# Design review: a minibinder against UPF0250 protein DD827_04520

Target sequence: MTEETENCEEDTLFEFPCEFPIKVMGADQEKLSEVLREALQQHSPECVDREFTLRPSSKGRFVGITVTITATSKPQLDAIYQALSDSKEVLVAL

Starting binder sequence: DSEDDLKDYLRDNFRDIYEKIKKKFKESDLDPDEEEVEEFFDFLIDELAELYKSGYPYGFYKFFRN

Structure prediction before any mutation:
Amino acid sequence: MTEETENCEEDTLFEFPCEFPIKVMGADQEKLSEVLREALQQHSPECVDREFTLRPSSKGRFVGITVTITATSKPQLDAIYQALSDSKEVLVAL
Amino acid sequence: DSEDDLKDYLRDNFRDIYEKIKKKFKESDLDPDEEEVEEFFDFLIDELAELYKSGYPYGFYKFFRN
């Protein structure tokens, strides 16, 4: 993807639909997975069965979960990130 | 270079990022010691670098700019 010279944080840079990686970080793998799956079920139900990739922190105290979804609009993405931000199991969503 | 842009953003916004993460630890009933906080920040930087290699750190800017 060779478009990095443009401002990548503006919503006008997205061409929907697109494949979009969502990454969440937390301390409890099982609860973090549940929160992410629930957010997908609510806001991206066609992606609710997508594969999660897990990566532990260096000493294993934290976990990151990545899922790639088909993003269909900026309001959809924003709703997903809002749901993740509202959960106490999500320390950071990227 | 895109990694330098991310590093500049982190450097310029370190206090805000730190305060948001502290708030999240508190909301999660976590009371990490200094070592755990350092582990989490190192982990965050590594995950951001990895995410940046795959294209779009939109969520990071959205999470921390809002």

All structures and outcomes here were predicted by computation and judged at the binding interface; none was measured.

## R65->K

Binder R65, on helix 3, formed a salt bridge with target E9. Changing it to K left computed binding about level, so the starting design remained the parent sequence. K65 found no steady partner, suggesting that the bridge mattered little.

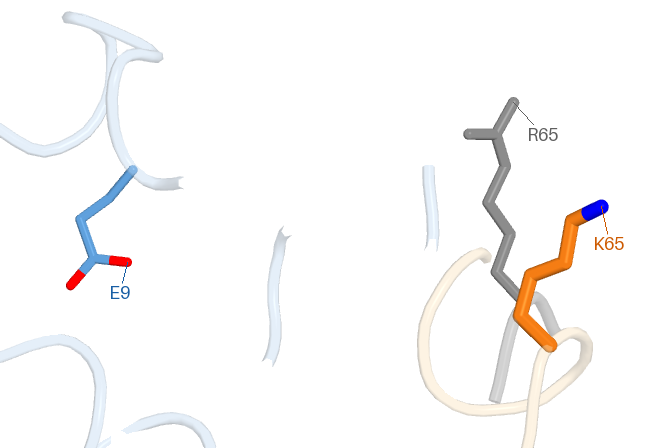
R65->K near target E9, with the old side chain gray, the new one orange and target residues blue. Only one of the repeated predictions is pictured each time, with dashes for its possible hydrogen bonds; some don't hold up in repeat predictions, and the text doesn't count them.

## E27->R, F43->I and Y58->K

Binder E27 grazed target K88, F43 lay against target M25, P56, S57 and F62 through G64, and Y58 met target F14, F20, L77 and Y81 while hydrogen-bonding to D78. The candidate roughly tied in the prediction and was not kept. R27 stayed peripheral, I43 retained much of its patch, and K58 touched only target F14. New packing elsewhere may have offset the losses.

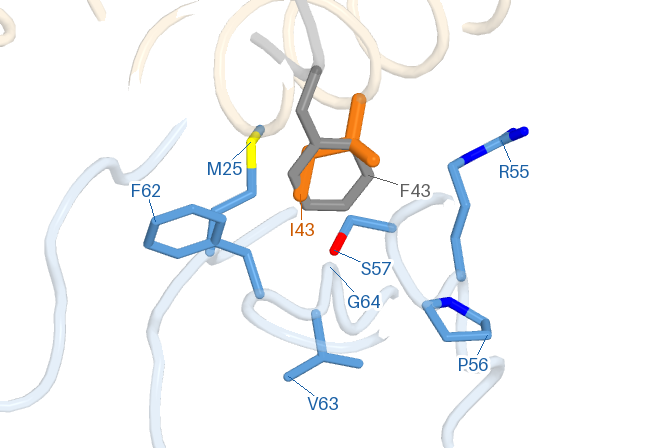
F43->I among target M25, P56, S57 and F62.

## F25->Y, E50->W and K62->E

Binder F25 rested on target F62 and L91, while E50 and K62 formed salt bridges with target R55 and D78, respectively. Computed binding went down. Y25 kept the same partners, but W50 and E62 gave up both bridges, a plausible cause.

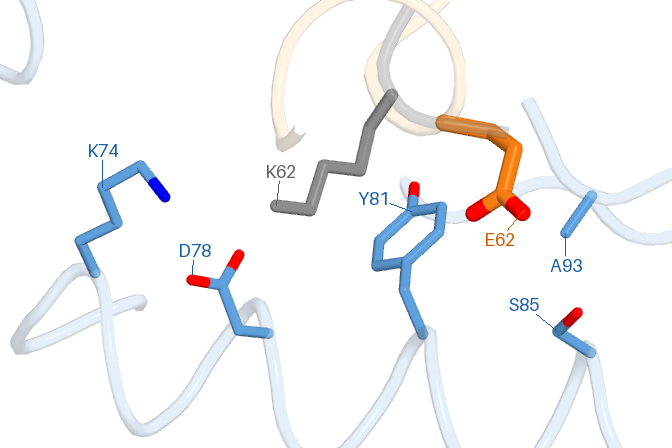
K62->E near target K74, D78 and Y81.

## D46->A, Y56->H and F63->W

Binder D46 and Y56 had no steady partners; F63, on helix 3, touched target S85, V92 and A93. This candidate came out ahead in the prediction and became the parent sequence. A46 made no contact, H56 reached target F20, and W63 added target L91. Broader hydrophobic coverage may explain the gain, though no change was isolated.

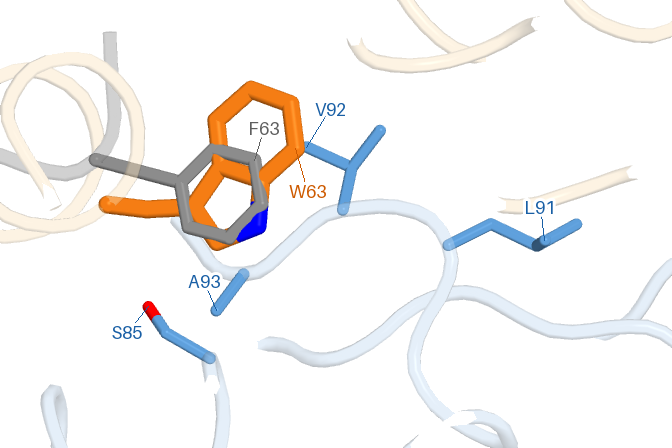
F63->W beside target S85, L91, V92 and A93.

## L48->M, E50->W and L51->I

On binder helix 2, L51 contacted target L94, L48 only brushed it, and E50 now had no steady partner. The changes were predicted to weaken binding. M48 and I51 met target L94, and W50 and I51 met target K23. Surrounding that charge with nonpolar groups may have been unfavorable.

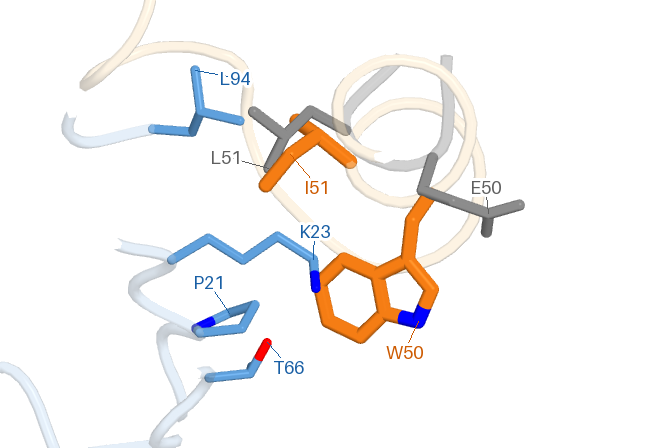
L51->I and E50->W near target P21, K23 and L94.

## E35->S, E39->Q and N66->Q

Binder E35 and E39 held the target's S57 to F62 loop through salt bridges and, for E39, hydrogen bonds; N66 hydrogen-bonded to target S85. The candidate fell behind in the prediction. S35 and Q66 largely disengaged, and Q39 merely leaned on target K59. This basic loop probably favors acidic partners.

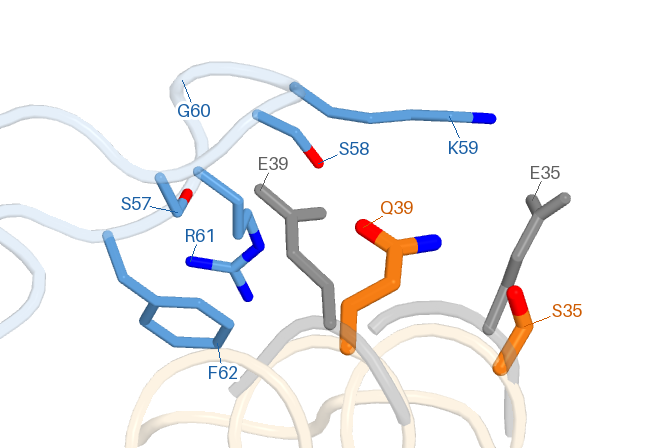
E39->Q and E35->S beside target S57, K59 and R61.

## K24->I, F43->Q and F60->I

Binder K24 hydrogen-bonded to the backbone of target S85 and S87, F43 covered the patch around target M25, and F60 touched target V92 and L94. Computed binding dropped. I24 lost those hydrogen bonds, Q43 traded most of its packing for a backbone bond to target R55, and I60 lost contact. The pose also shifted, perhaps because several anchors went at once.

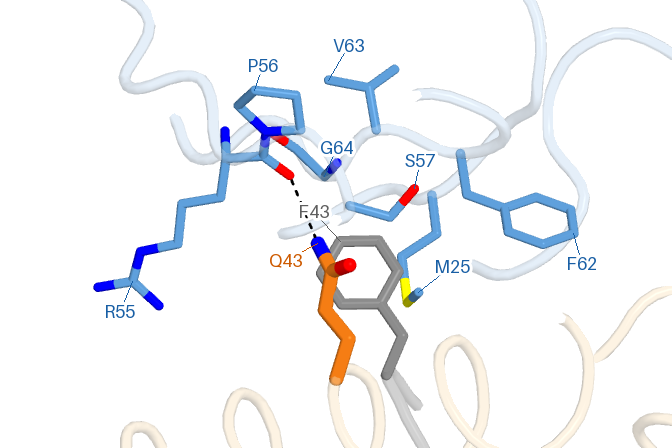
F43->Q among target M25, R55 and F62.

## K24->R, Y58->F and K62->N

Binder K24 bonded to the target backbone, Y58 hydrogen-bonded to target D78 amid F14, F20, K74 and L77, and K62 lay against target D78 and Y81. Together the changes were expected to hurt. R24 preserved the backbone bonds, but F58 and N62 lost their hold, pointing to helix 3 as the likelier cause.

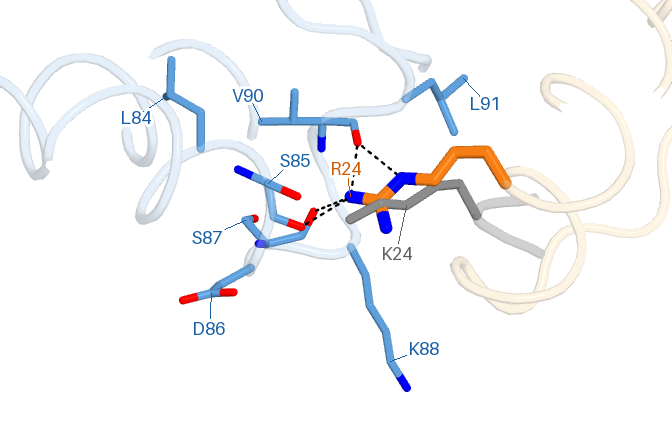
K24->R near target S85, S87, V90 and L91.

## K24->I, L30->Y and E50->L

Binder K24 supplied hydrogen bonds to target S85 and S87, loop residue L30 touched target A27 and L91, and E50 was unengaged. Computed binding went down sharply. I24 kept only target L91, Y30 only target A27, and L50 skimmed target R55. Lost hydrogen bonds and reduced packing around target V92 probably contributed.

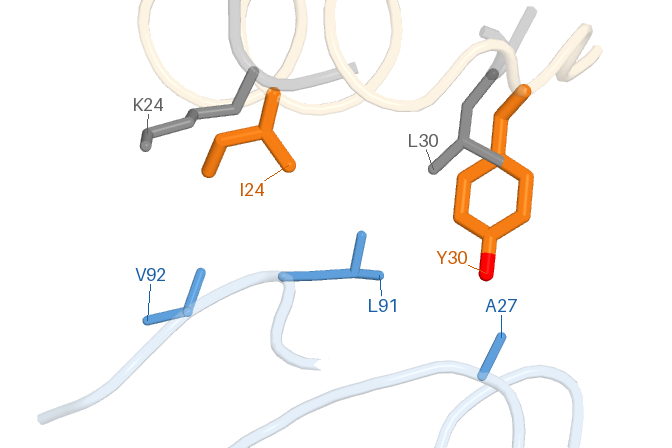
K24->I and L30->Y near target A27, L91 and V92, with the old binder overlaid on the new pose.

## H56->K

H56, in a binder loop, sat against target F20. Lysine there was predicted to weaken binding. K56 kept that contact and added a hydrogen bond to the backbone of target E19, so the contacts did not explain the decline.

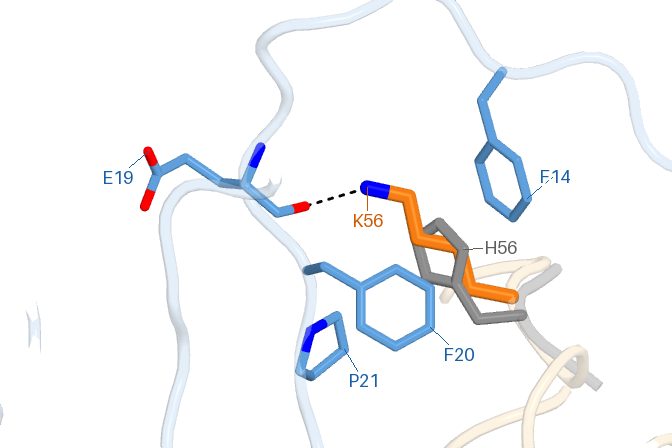
H56->K beside target E19, F20 and P21.

## H56->M, Y58->V and G59->W

Binder H56 and Y58 both touched target F20, Y58 also bonded to target D78, and G59 made only glancing contacts. The candidate came out behind in the prediction. W59 reached target F20, L77 and Y81, but M56 and V58 lost contact. The new ring apparently could not replace what was removed.

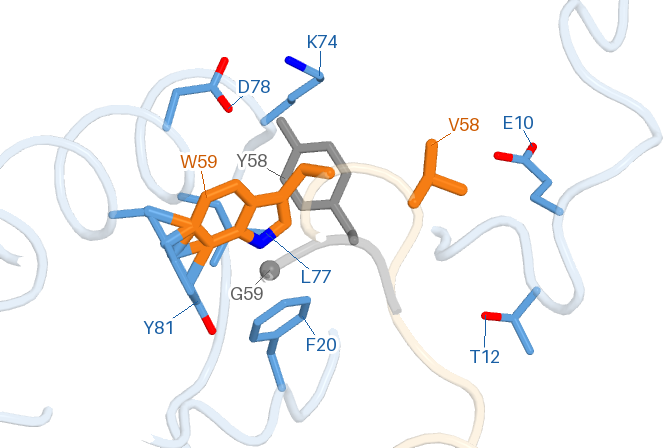
Y58->V and G59->W among target F20, L77, D78 and Y81.

## L51->N

Binder L51, on helix 2, rested against target L94. With asparagine, computed binding went up, and this candidate became the parent sequence. N51 hydrogen-bonded to target K23, while binder E50 gained salt bridges to target K23 and R55. A small polar side chain seemed to suit this charged edge.

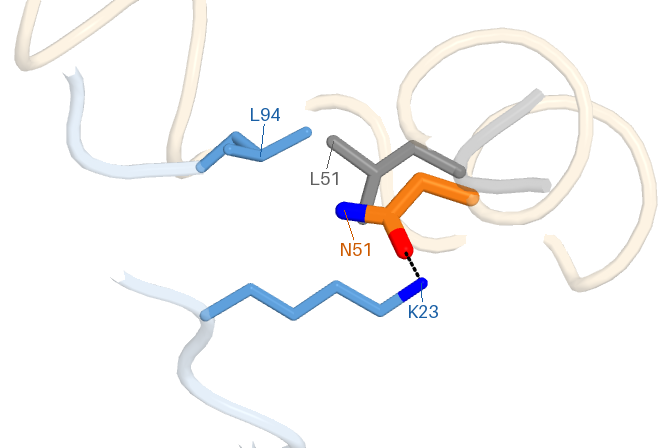
L51->N near target K23 and L94.

## K24->A, E39->D and K62->R

Binder K24 bonded to the backbone of target S85, S87 and V90, E39 gripped the target loop around R61, and K62 touched target D78 and Y81. The prediction put this candidate far behind. A24 lost its hydrogen bonds, D39 kept only target S57 and K59, and R62 moved toward target Q82. Any of the three could have contributed.

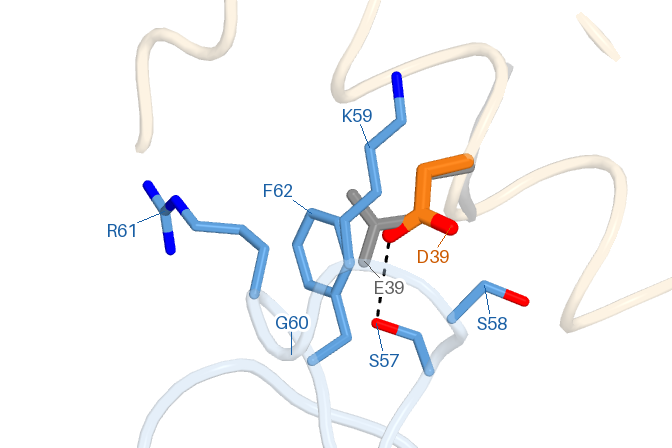
E39->D beside target S57, K59 and R61.

## E39->D, L48->M and G59->P

Binder E39 spanned the target loop from S57 to F62, L48 touched target L94, and G59 lay close to target F20 and Y81. These changes were expected to hurt considerably. D39 bonded to target S57, S58 and K59, M48 retained target L94, and P59 hardly made contact. Proline may have strained helix 3, though it was not tested alone.

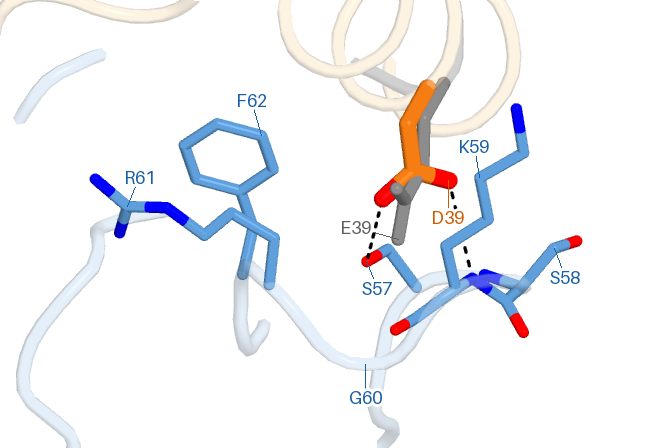
E39->D near target S57, S58 and K59.

## F43->L

From binder helix 2, F43 covered target M25, P56, S57 and F62 through G64. Leucine was predicted to weaken binding greatly. L43 gained target R55 but lost P56 and G64, and binder N51 lost its bond to target K23. The ring may fit best here, although I43 had lost the same two contacts without a net penalty in a different background.

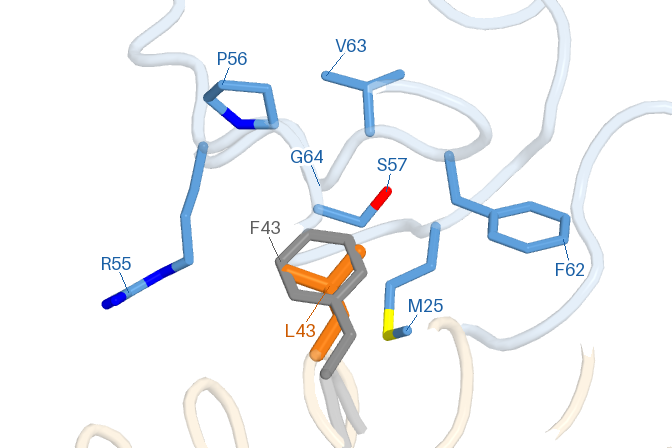
F43->L among target M25, P56, F62 and G64.

## E47->L, E50->K and N51->F

Binder E47 and E50 formed salt bridges with target K23 and R55, and N51 hydrogen-bonded to that same K23. Computed binding fell steeply. L47 and F51 settled against target K23 and L94, while K50 found no partner. Nonpolar packing probably could not compensate for stripping two positive target residues of their polar partners.

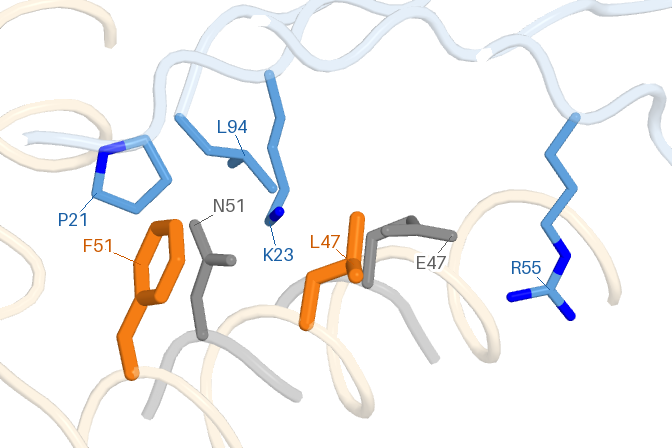
E47->L and N51->F near target K23, R55 and L94.

## K62->R

Binder K62, on helix 3, lay against target D78 and Y81. Arginine alone came out far behind in the prediction. R62 gained a salt bridge to target D78 and a hydrogen bond to target Q82, but binder I21 and F60 left target V92, and binder N51 lost its hydrogen bond. Accommodating the larger group may have disturbed the wider interface.

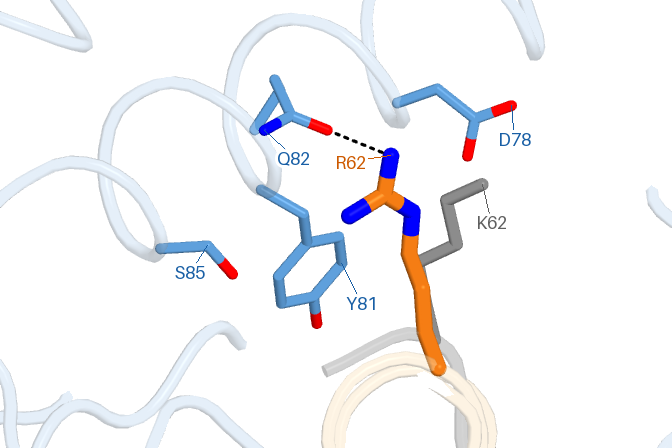
K62->R beside target D78, Y81 and Q82.

## N51->Y

Binder N51 touched and hydrogen-bonded to target K23. Tyrosine sent computed binding down. Y51 rested on target L94 instead, as leucine had, supporting the inference that this position did better as a polar partner for target K23.

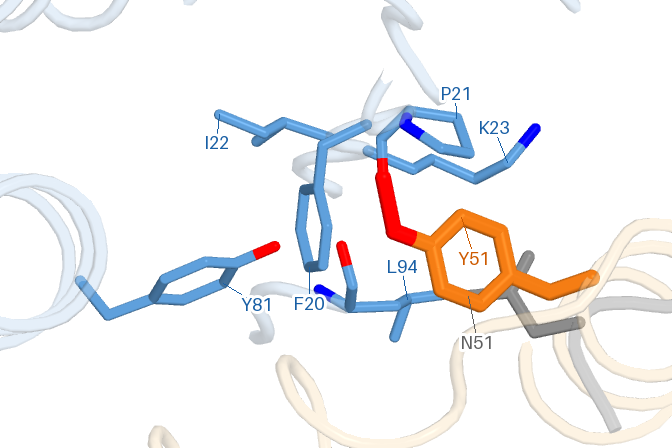
N51->Y near target P21, K23 and L94.

## S28->A, D33->S and E39->D

Binder S28 bonded to the backbone of target K88, D33 had no steady partner, and E39 engaged target S57 and K59 through F62. The changes were predicted to strengthen binding and were carried forward. A28 only grazed the target, S33 stayed free, and D39 bonded to target S57 and the backbone of S58 and K59. These contacts did not clearly explain the gain, but the result suggested that the earlier D39 candidates had suffered from their other changes.

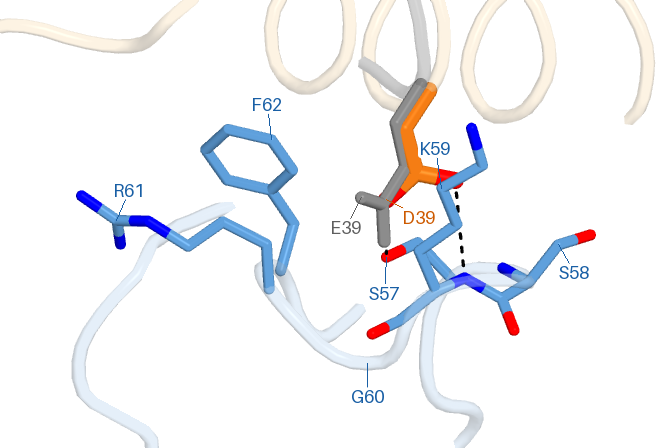
E39->D alongside target S57, S58 and K59.

## S28->A, D33->S, E39->D, D46->A, L51->N, Y56->H and F63->W together

The best design carried these changes and came out far ahead of the start in the prediction, with a confidently modelled interface.

Final binder sequence: DSEDDLKDYLRDNFRDIYEKIKKKFKEADLDPSEEEVEDFFDFLIAELAENYKSGHPYGFYKWFRN

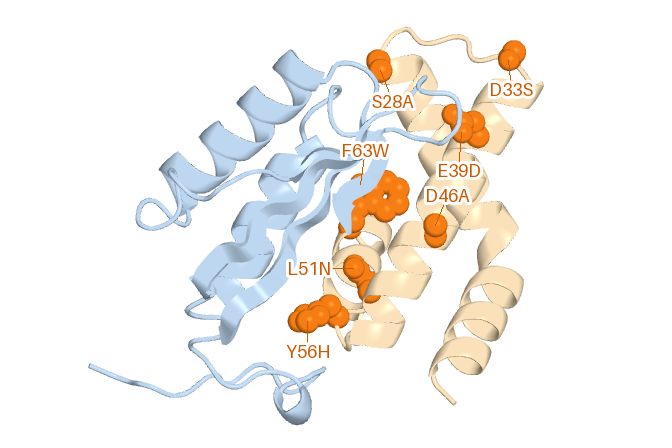
The final complex, with the target pale blue, the binder pale orange and changed side chains as orange spheres.

The predictions favored a hydrophobic center, with binder F25, F40, F43, F60 and W63 covering target M25, F62 and L91 through L94. Around it, they favored binder acids at 35, 36 and 39 for the target's K59 and R61 loop, and an acid at 47 with a small polar residue at 51 for target K23 and R55. They also favored retaining a long hydrogen-bond donor at binder position 24, along with Y58 and K62 facing target D78.

The single binder changes to avoid were F43->L and K62->R above all, then H56->K and N51->Y. Candidates with nonpolar residues at 24, 47 or 50, or with G59 replaced, also lost predicted binding, although that evidence came only from combined changes.